The target is a voltage-gated potassium channel from Bacillaceae, possibly just one domain of it, and the binder is a nanobody.

Target sequence: MNYTNQDHIIIIGWNKKSESAINELLKSNQKVEVVLIDTLERSPVDVSNERVHYIQGSPTEKETLYKANINKAKSVIVFSDDTIPDSSLRDAKTLNVAIVV

Starting nanobody: EVQLVESGGGTVQPGGSLRLSCEVSGTLHRITMLGWDRQAPGKQRELVATILIGDVLIYADSVKGRFAISRDKDKNTVYLEMNNLKPEDTAVYYCDVQDYNPRTDRATDSWGQGTQVTVSS

A model of the two together, with the target as the first chain:
């Protein structure tokens, strides 16, 4: 399913960190929409919330990014290593990841 | 019009290293993806590494920990450092850019001619 709005925040990767980040984004800005990308077959987020959307796919496939309308996104935040908790953000795998809130 | 010129390919032995460069020129509005794809003979073109908006880096699983993408915004150049090269990395490597023009609401995907990387003994 393609996302067609703009100025949204794309979140790549579902875990406890991205769940918390989504909740904080929605609280801090009543107009923001969030598009979550993960490979899970079923949406891990409550899609009854009209400001939260789910795109199933790999972020290494350009089509997944196009379905999330990356061209019109405000920003992208990656939590793509689902084996890395918050306390391990200093590890080499996470040095290229930035959380923008 | 956007032009991309790749360089730095060549033949190396397994375990070797190469650094690819891509000089990007022309009219750009809002770059949403800038990076590298590759295509091996008889295989589909695949993403290797790309820089997304906000300087977010995405790597294919097959290259994580061995390849590093970077960009010099002053020189409009993107690089791919390739370490611990394997025969399965043999391919033509293409630099590509996706540019979005918000005035016309139009996206353009451009790529260069490619540079050959061959990993063999």
């Amino acid at each position: 399913m393609n996302y067609t709005n703009q100025d949204h925040i794309i979140i790549i990767g579902w875990n406890k960190k991205s769940e918390s980040a989504i909740n904080e984004l929605l609280k801090s800005n009543q107009k923001v929409e969030v598009v979550l990308i993960d490979t899970l077959e079923r949406s891990p987020v409550d899609v009854s919330n009209e400001r939260v959307h789910y795109i199933q796919g790999s972020p290494t496939e350009k089509e997944t990014l196009y379905k999330a309308n990356i061209n019109k996104a405000k920003s992208v935040i990656v939590f793509s290593d689902d084996t890395i908790p918050d306390s391990s953000l200093r590890d080499a795998k996470t040095l290229n990841v930035a959380i923008v809130v | 019009e956007v032009q991309l010129v790749e360089s730095g390919g060549g033949t190396v032995q397994p375990g070797g290293s190469l650094r690819l460069s891509c000089e990007v020129s022309g009219t750009l509005h809002r770059i949403t993806m800038l990076g590298w794809d590759r295509q091996a003979p008889g295989k589909q073109r695949e993403l290797v590494a790309t820089i997304l908006i906000g300087d977010v880096l995405i790597y294919a699983d097959s290259v994580k920990g061995r390849f590093a993408i970077s960009r010099d915004k002053d020189k409009n150049t993107v690089y791919l450092e390739m370490n611990n090269l394997k025969p399965e990395d043999t391919a033509v490597y293409y630099c590509d850019v996706q540019d979005y023009n918000p005035r016309t609401d139009r996206a353009t995907d451009s790529w260069g001619q490619g540079t050959q990387v061959t990993v063999s003994s």

The site on the target takes in helical residues K62, L65 and Y66, strand residues I12, S75, V76 and V78, and loop residues P59, T60 and I70 through K74. Numbering runs sequentially along each chain, without an antibody scheme. All structures and binding changes here are computed predictions, not observations.

Problem. Does a mutant with I to W at position 53 and I to F at position 58, both in CDR2, bind more weakly than the starting design?

Solution. Yes, predicted binding is far weaker. Binder I53 rests against the target's A73, S75 and V76, and binder I58 against P59 and T60. The mutant has no reliable modelled placement. Aromatic rings may be too bulky here, though neither substitution can be blamed individually.

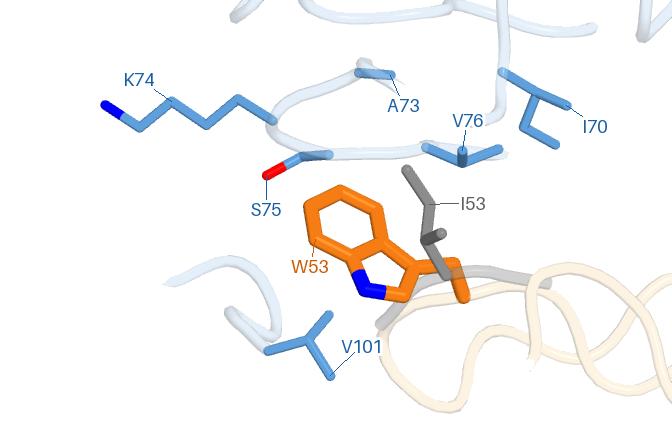
I to W at position 53 near target A73, S75 and V76, with the old side chain gray, the new one orange and target residues blue. These views use one predicted model apiece and draw its polar contacts as dashes; a bond that most other predictions lack is treated as absent in the text.

Problem. Would a mutant with Q to R at position 98 and D to E at position 109, both in CDR3, outcompete the starting design?

Solution. Yes, the prediction is that it would. Binder R98 keeps the glutamine's packing on target Y66 and hydrogen bond to N71, but loses its hydrogen bond to Y66. Binder D109 only grazes Y66, whereas E109 hydrogen-bonds to it and forms a salt bridge with target K62. Glutamate's extra reach is a plausible explanation, although the substitutions are not separated. Both carry forward.

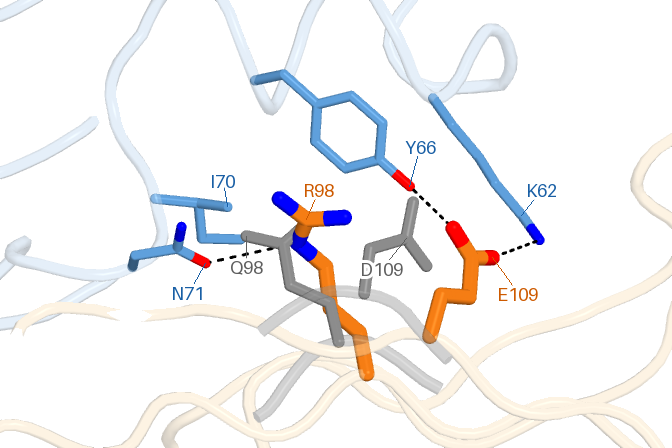
Q to R at position 98 and D to E at position 109, with target K62, Y66 and N71.

Problem. Would V to L at position 56 with Y to G at position 59, both in CDR2, help or hurt the interaction?

Solution. They are predicted to hurt greatly. Binder V56 lies against target V76 and V78, while binder Y59 hardly reaches T60. No dependable complex emerges for the mutant. Leucine might crowd the target's strand, or glycine might loosen the binder's backbone.

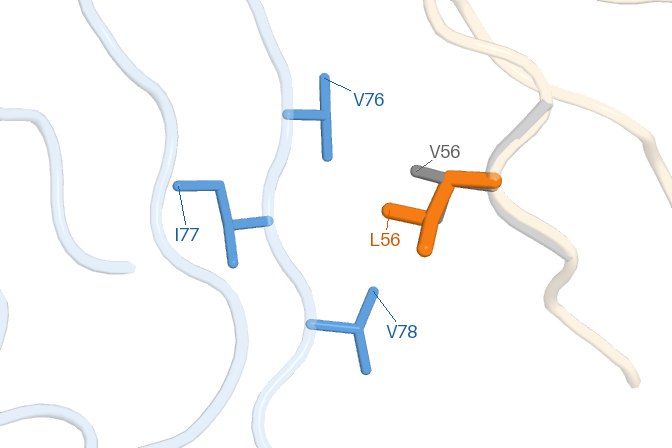
V to L at position 56, overlaid on the earlier design's pose, near target V76 and V78.

Problem. Does R to I at position 30, in CDR1, weaken the interaction?

Solution. Yes, the predicted weakening is severe. Binder R30 hydrogen-bonds to the backbone of target N71 and A73. An isoleucine side chain cannot make such bonds, which may be why the mutant finds no convincing position on the target.

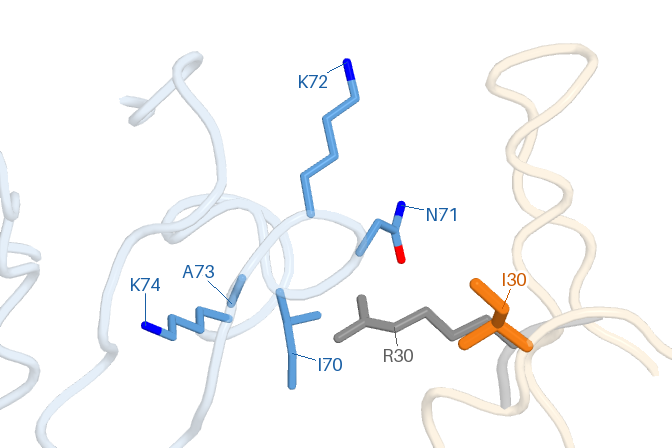
R to I at position 30, overlaid on the earlier design's pose, near target N71 and A73.

Problem. Would a mutant with M to L at position 33, in CDR1, and R to Y at position 98 outcompete the best design so far?

Solution. No, it is expected to lose. Binder M33 touches target K62, L65 and Y66, but L33 touches only K62. Binder Y98 still leans on Y66 but lacks arginine's hydrogen bond to N71. The binder shifts, bringing its L47 against target T60 and breaking the hydrogen bond from its E109 to Y66. The lost polar contacts may matter, but this pair cannot assign the cost.

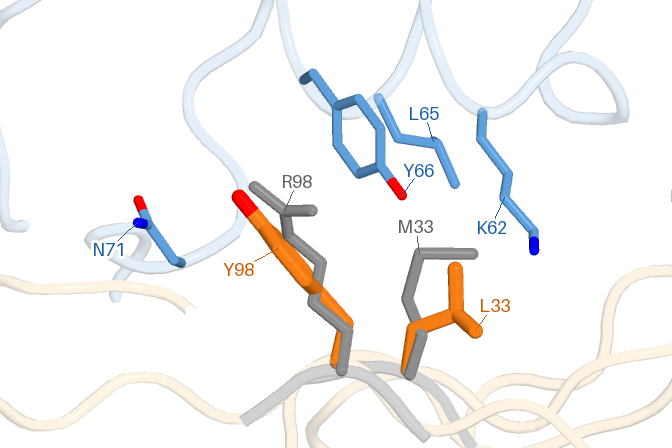
M to L at position 33 and R to Y at position 98, with target K62, L65, Y66 and N71.

Problem. Would R to N at position 30 with M to Y at position 33 help or hurt?

Solution. Neither, really, in the prediction. Binder N30 makes no lasting contact, giving up arginine's backbone bonds. Binder Y33 packs against target K62 and Y66 and hydrogen-bonds to Y66, but leaves L65. As the binder shifts, its T32 and L47 gain contact with target I70 and T60, while its L52 and I53 lose L65 and S75. Gains may offset losses, so R30 appears replaceable in this setting. Neither substitution is kept.

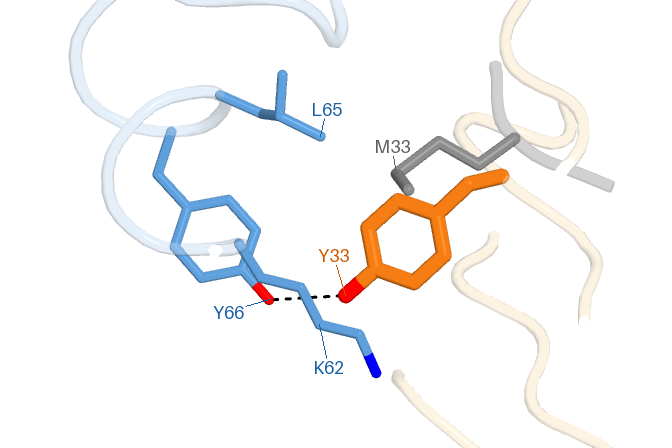
M to Y at position 33, with target K62, L65 and Y66.

Problem. Does T to V at position 32, in CDR1, weaken the interaction?

Solution. No, the modelled interaction tightens. In the best design so far, binder T32 only brushes target I70 and N71, whereas V32 packs against both. Swapping a hydroxyl for a methyl keeps the shape and probably suits the nonpolar I70. V32 carries forward.

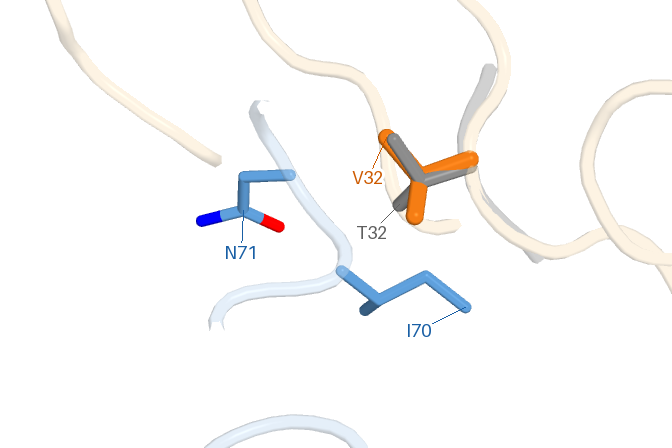
T to V at position 32, with target I70 and N71.

Problem. Would a mutant with I to T at position 58 and Y to D at position 59 outcompete the best design so far?

Solution. No, it is predicted to lose by a wide margin. Binder T58 retains little of isoleucine's packing on target P59 and T60, and D59, like the tyrosine, scarcely meets T60. Binder L52 loses target L65, although binder M33, L47 and V56 gain Y66, T60 and V78 respectively. Reduced nonpolar packing or the new charge could be responsible.

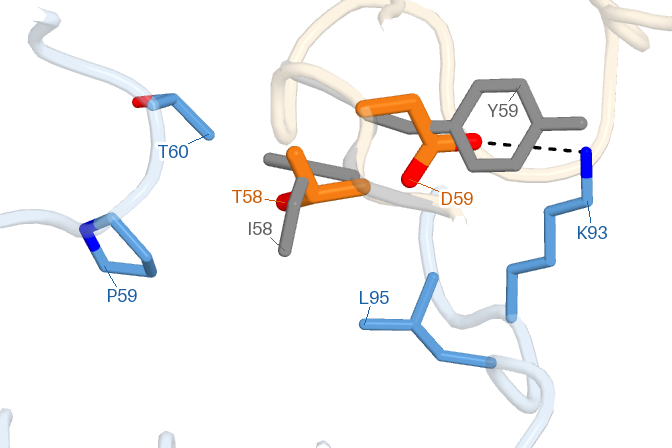
I to T at position 58 and Y to D at position 59 near target P59 and T60, with the old binder overlaid on the new pose.

Problem. Would R to F at position 30 help or hurt?

Solution. It hurts badly in the prediction, and no trustworthy complex forms. Phenylalanine's ring offers no hydrogen bond donor to replace arginine's at the backbone of target N71 and A73, so it probably suits this polar spot poorly.

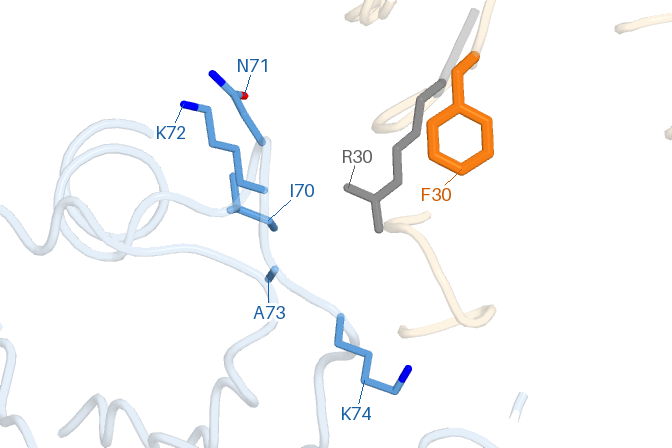
R to F at position 30, overlaid on the earlier design's pose, near target N71 and A73.

Problem. Does R to Y at position 30 weaken the interaction?

Solution. Yes, predicted binding falls sharply, and the mutant's placement is uncertain. Tyrosine's hydroxyl can donate a hydrogen bond, but its rigid ring may be unable to meet the target's N71 and A73 backbone as flexible arginine does. Since asparagine is tolerated alongside binder Y33, hydrophobic bulk may matter as well as lost bonds.

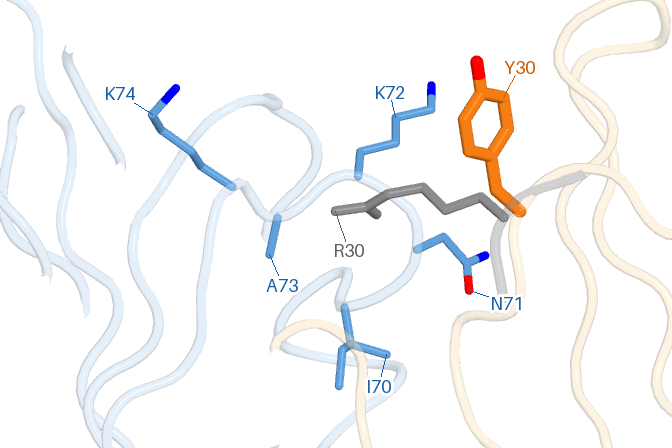
R to Y at position 30, overlaid on the earlier design's pose, near target N71 and A73.

Problem. Would M to L at position 33, on its own, outcompete the best design so far?

Solution. Yes, it is expected to. Binder M33 here touches target K62 and L65, and L33 only K62, so contacts do not explain the gain. Leucine's lower flexibility may contribute. The result casts suspicion on binder Y98 in the earlier pairing, though that mutant also lacks V32. L33 carries forward.

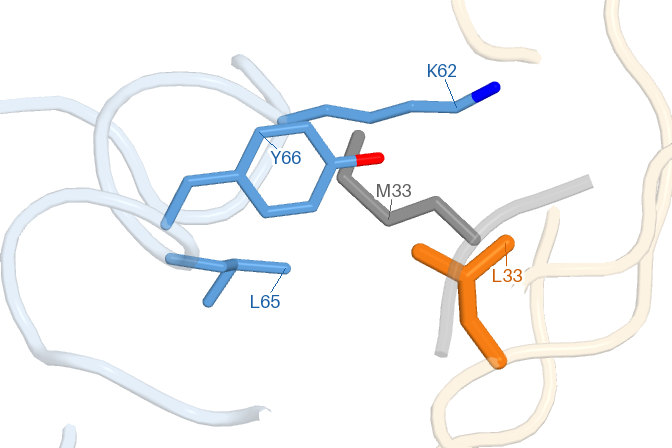
M to L at position 33, with target K62, L65 and Y66.

Problem. Would I to L at position 53 help or hurt?

Solution. Neither, according to the prediction. Binder L53 keeps isoleucine's contacts with target S75 and V76 and trades A73 for I70, apparently an even exchange between side chains of equal size. The best design so far stands.

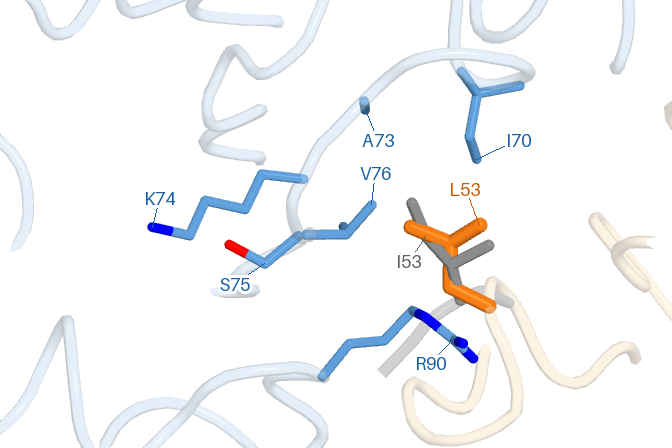
I to L at position 53 near target I70, A73, S75 and V76, with the old binder overlaid on the new pose.

Problem. Does I to L at position 53 with L to P at position 57, in CDR2, weaken the interaction?

Solution. No, it is predicted to tighten. Binder L53 again trades target A73 for I70, and neither leucine nor proline at 57 steadily touches the target. Binder R98 gains a hydrogen bond to target Y66, while binder I58 loses T60. Because L53 alone is neutral, the gain points to proline or the combination, perhaps through a stiffer CDR2. Both carry forward.

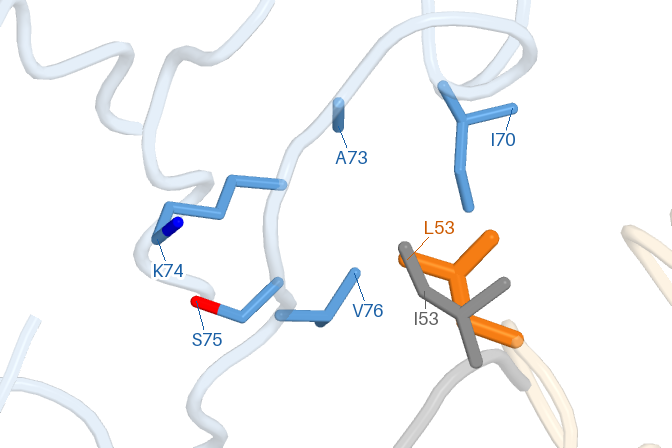
I to L at position 53, with target I70, A73, S75 and V76.

Problem. Would a mutant with I to Y at position 58 and Y to S at position 100, in CDR3, outcompete the best design so far?

Solution. No, it is expected to fall far behind, with no credible binding arrangement. Binder I58 now only skims target P59, L65 and V78, while binder Y100 packs against N71 and K72. A ring at 58 may not fit, and serine at 100 removes a broad packing surface. Either could contribute.

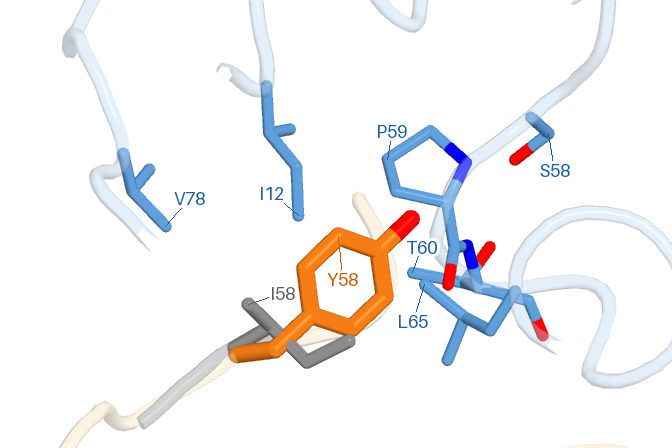
I to Y at position 58, overlaid on the earlier design's pose, near target P59, L65 and V78.

Problem. Would Y to K at position 100 help or hurt?

Solution. It is predicted to hurt. Binder K100 makes only glancing contact with target N71 and K72, where tyrosine lies against both. Losing the flat ring probably costs packing, and a positive charge beside K72 may add repulsion.

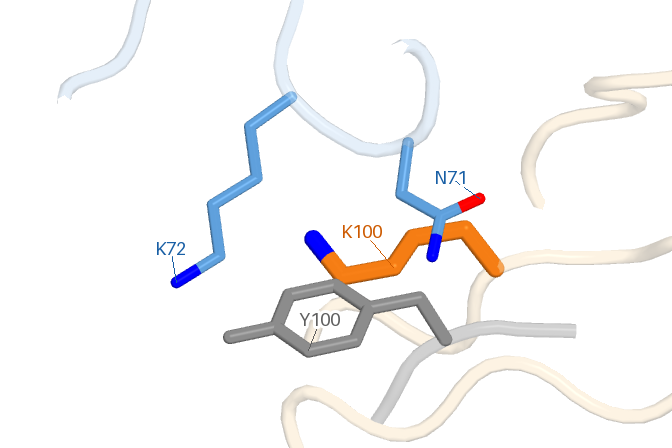
Y to K at position 100, with target N71 and K72.

Problem. Do D to E at position 105 and E to Y at position 109, both in CDR3, weaken the interaction?

Solution. Yes, drastically in the prediction, leaving no well-defined complex. Binder D105 forms a salt bridge with target K72, and binder E109 pairs with K62 and hydrogen-bonds to Y66. Tyrosine removes a charge, while the longer E105 might misplace one. Their effects cannot be separated.

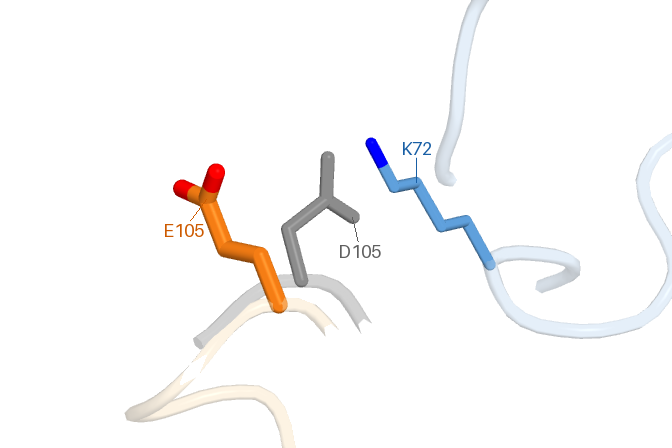
D to E at position 105, overlaid on the earlier design's pose, with target K72.

Problem. Would Y to H at position 59 outcompete the best design so far?

Solution. Plausibly not, as their predicted binding is evenly matched. Both rings have only marginal contact with target T60, so little seems to change at the interface. Binder Y59 stays.

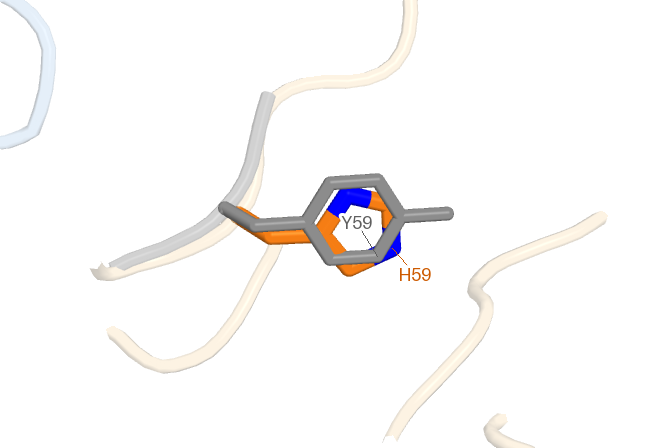
Y to H at position 59, with no target residue close enough to be drawn.

The best design overall carries V32, L33, L53, P57, R98 and E109. It is predicted to bind far better than the starting nanobody, with a confidently modelled interface.

Final sequence: EVQLVESGGGTVQPGGSLRLSCEVSGTLHRIVLLGWDRQAPGKQRELVATILLGDVPIYADSVKGRFAISRDKDKNTVYLEMNNLKPEDTAVYYCDVRDYNPRTDRATESWGQGTQVTVSS

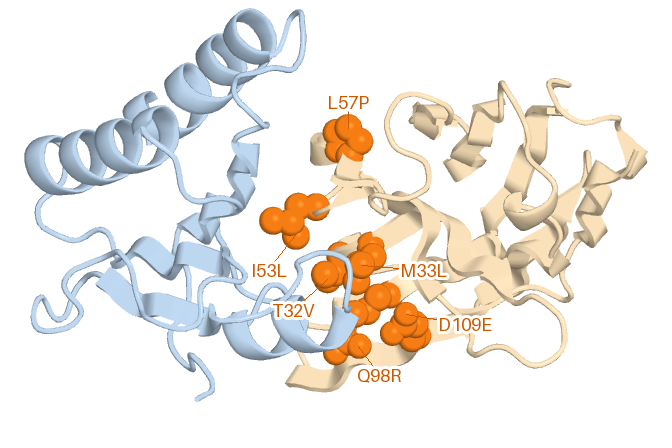
The final complex, with the target pale blue, the binder pale orange and side chains that differ from the start as orange spheres.

Against this target, the predictions favor acidic side chains facing its lysines: binder D37, D96 and E109 around K62, and binder D105 at K72. They favor arginine at binder position 30 for the backbone of N71 and A73, arginine at 98 for Y66 and N71, and tyrosine at 100 against N71 and K72.

Elsewhere they favor moderately sized aliphatic residues. Binder V32, L52 and L53 gather around target I70, with L53 also covering S75 and V76. In the final model binder L33 rests on target Y66, L47 on T60 and K62, and V56 on V78. Proline at binder position 57 appears useful alongside L53 without steadily touching the target.

The predictions argue against hydrophobic or aromatic replacements at binder position 30 and lysine at 100. More tentatively, since the evidence comes from paired substitutions, they discourage aromatics at 53, 58, 98 and 109, threonine at 58, and glycine or aspartate at 59.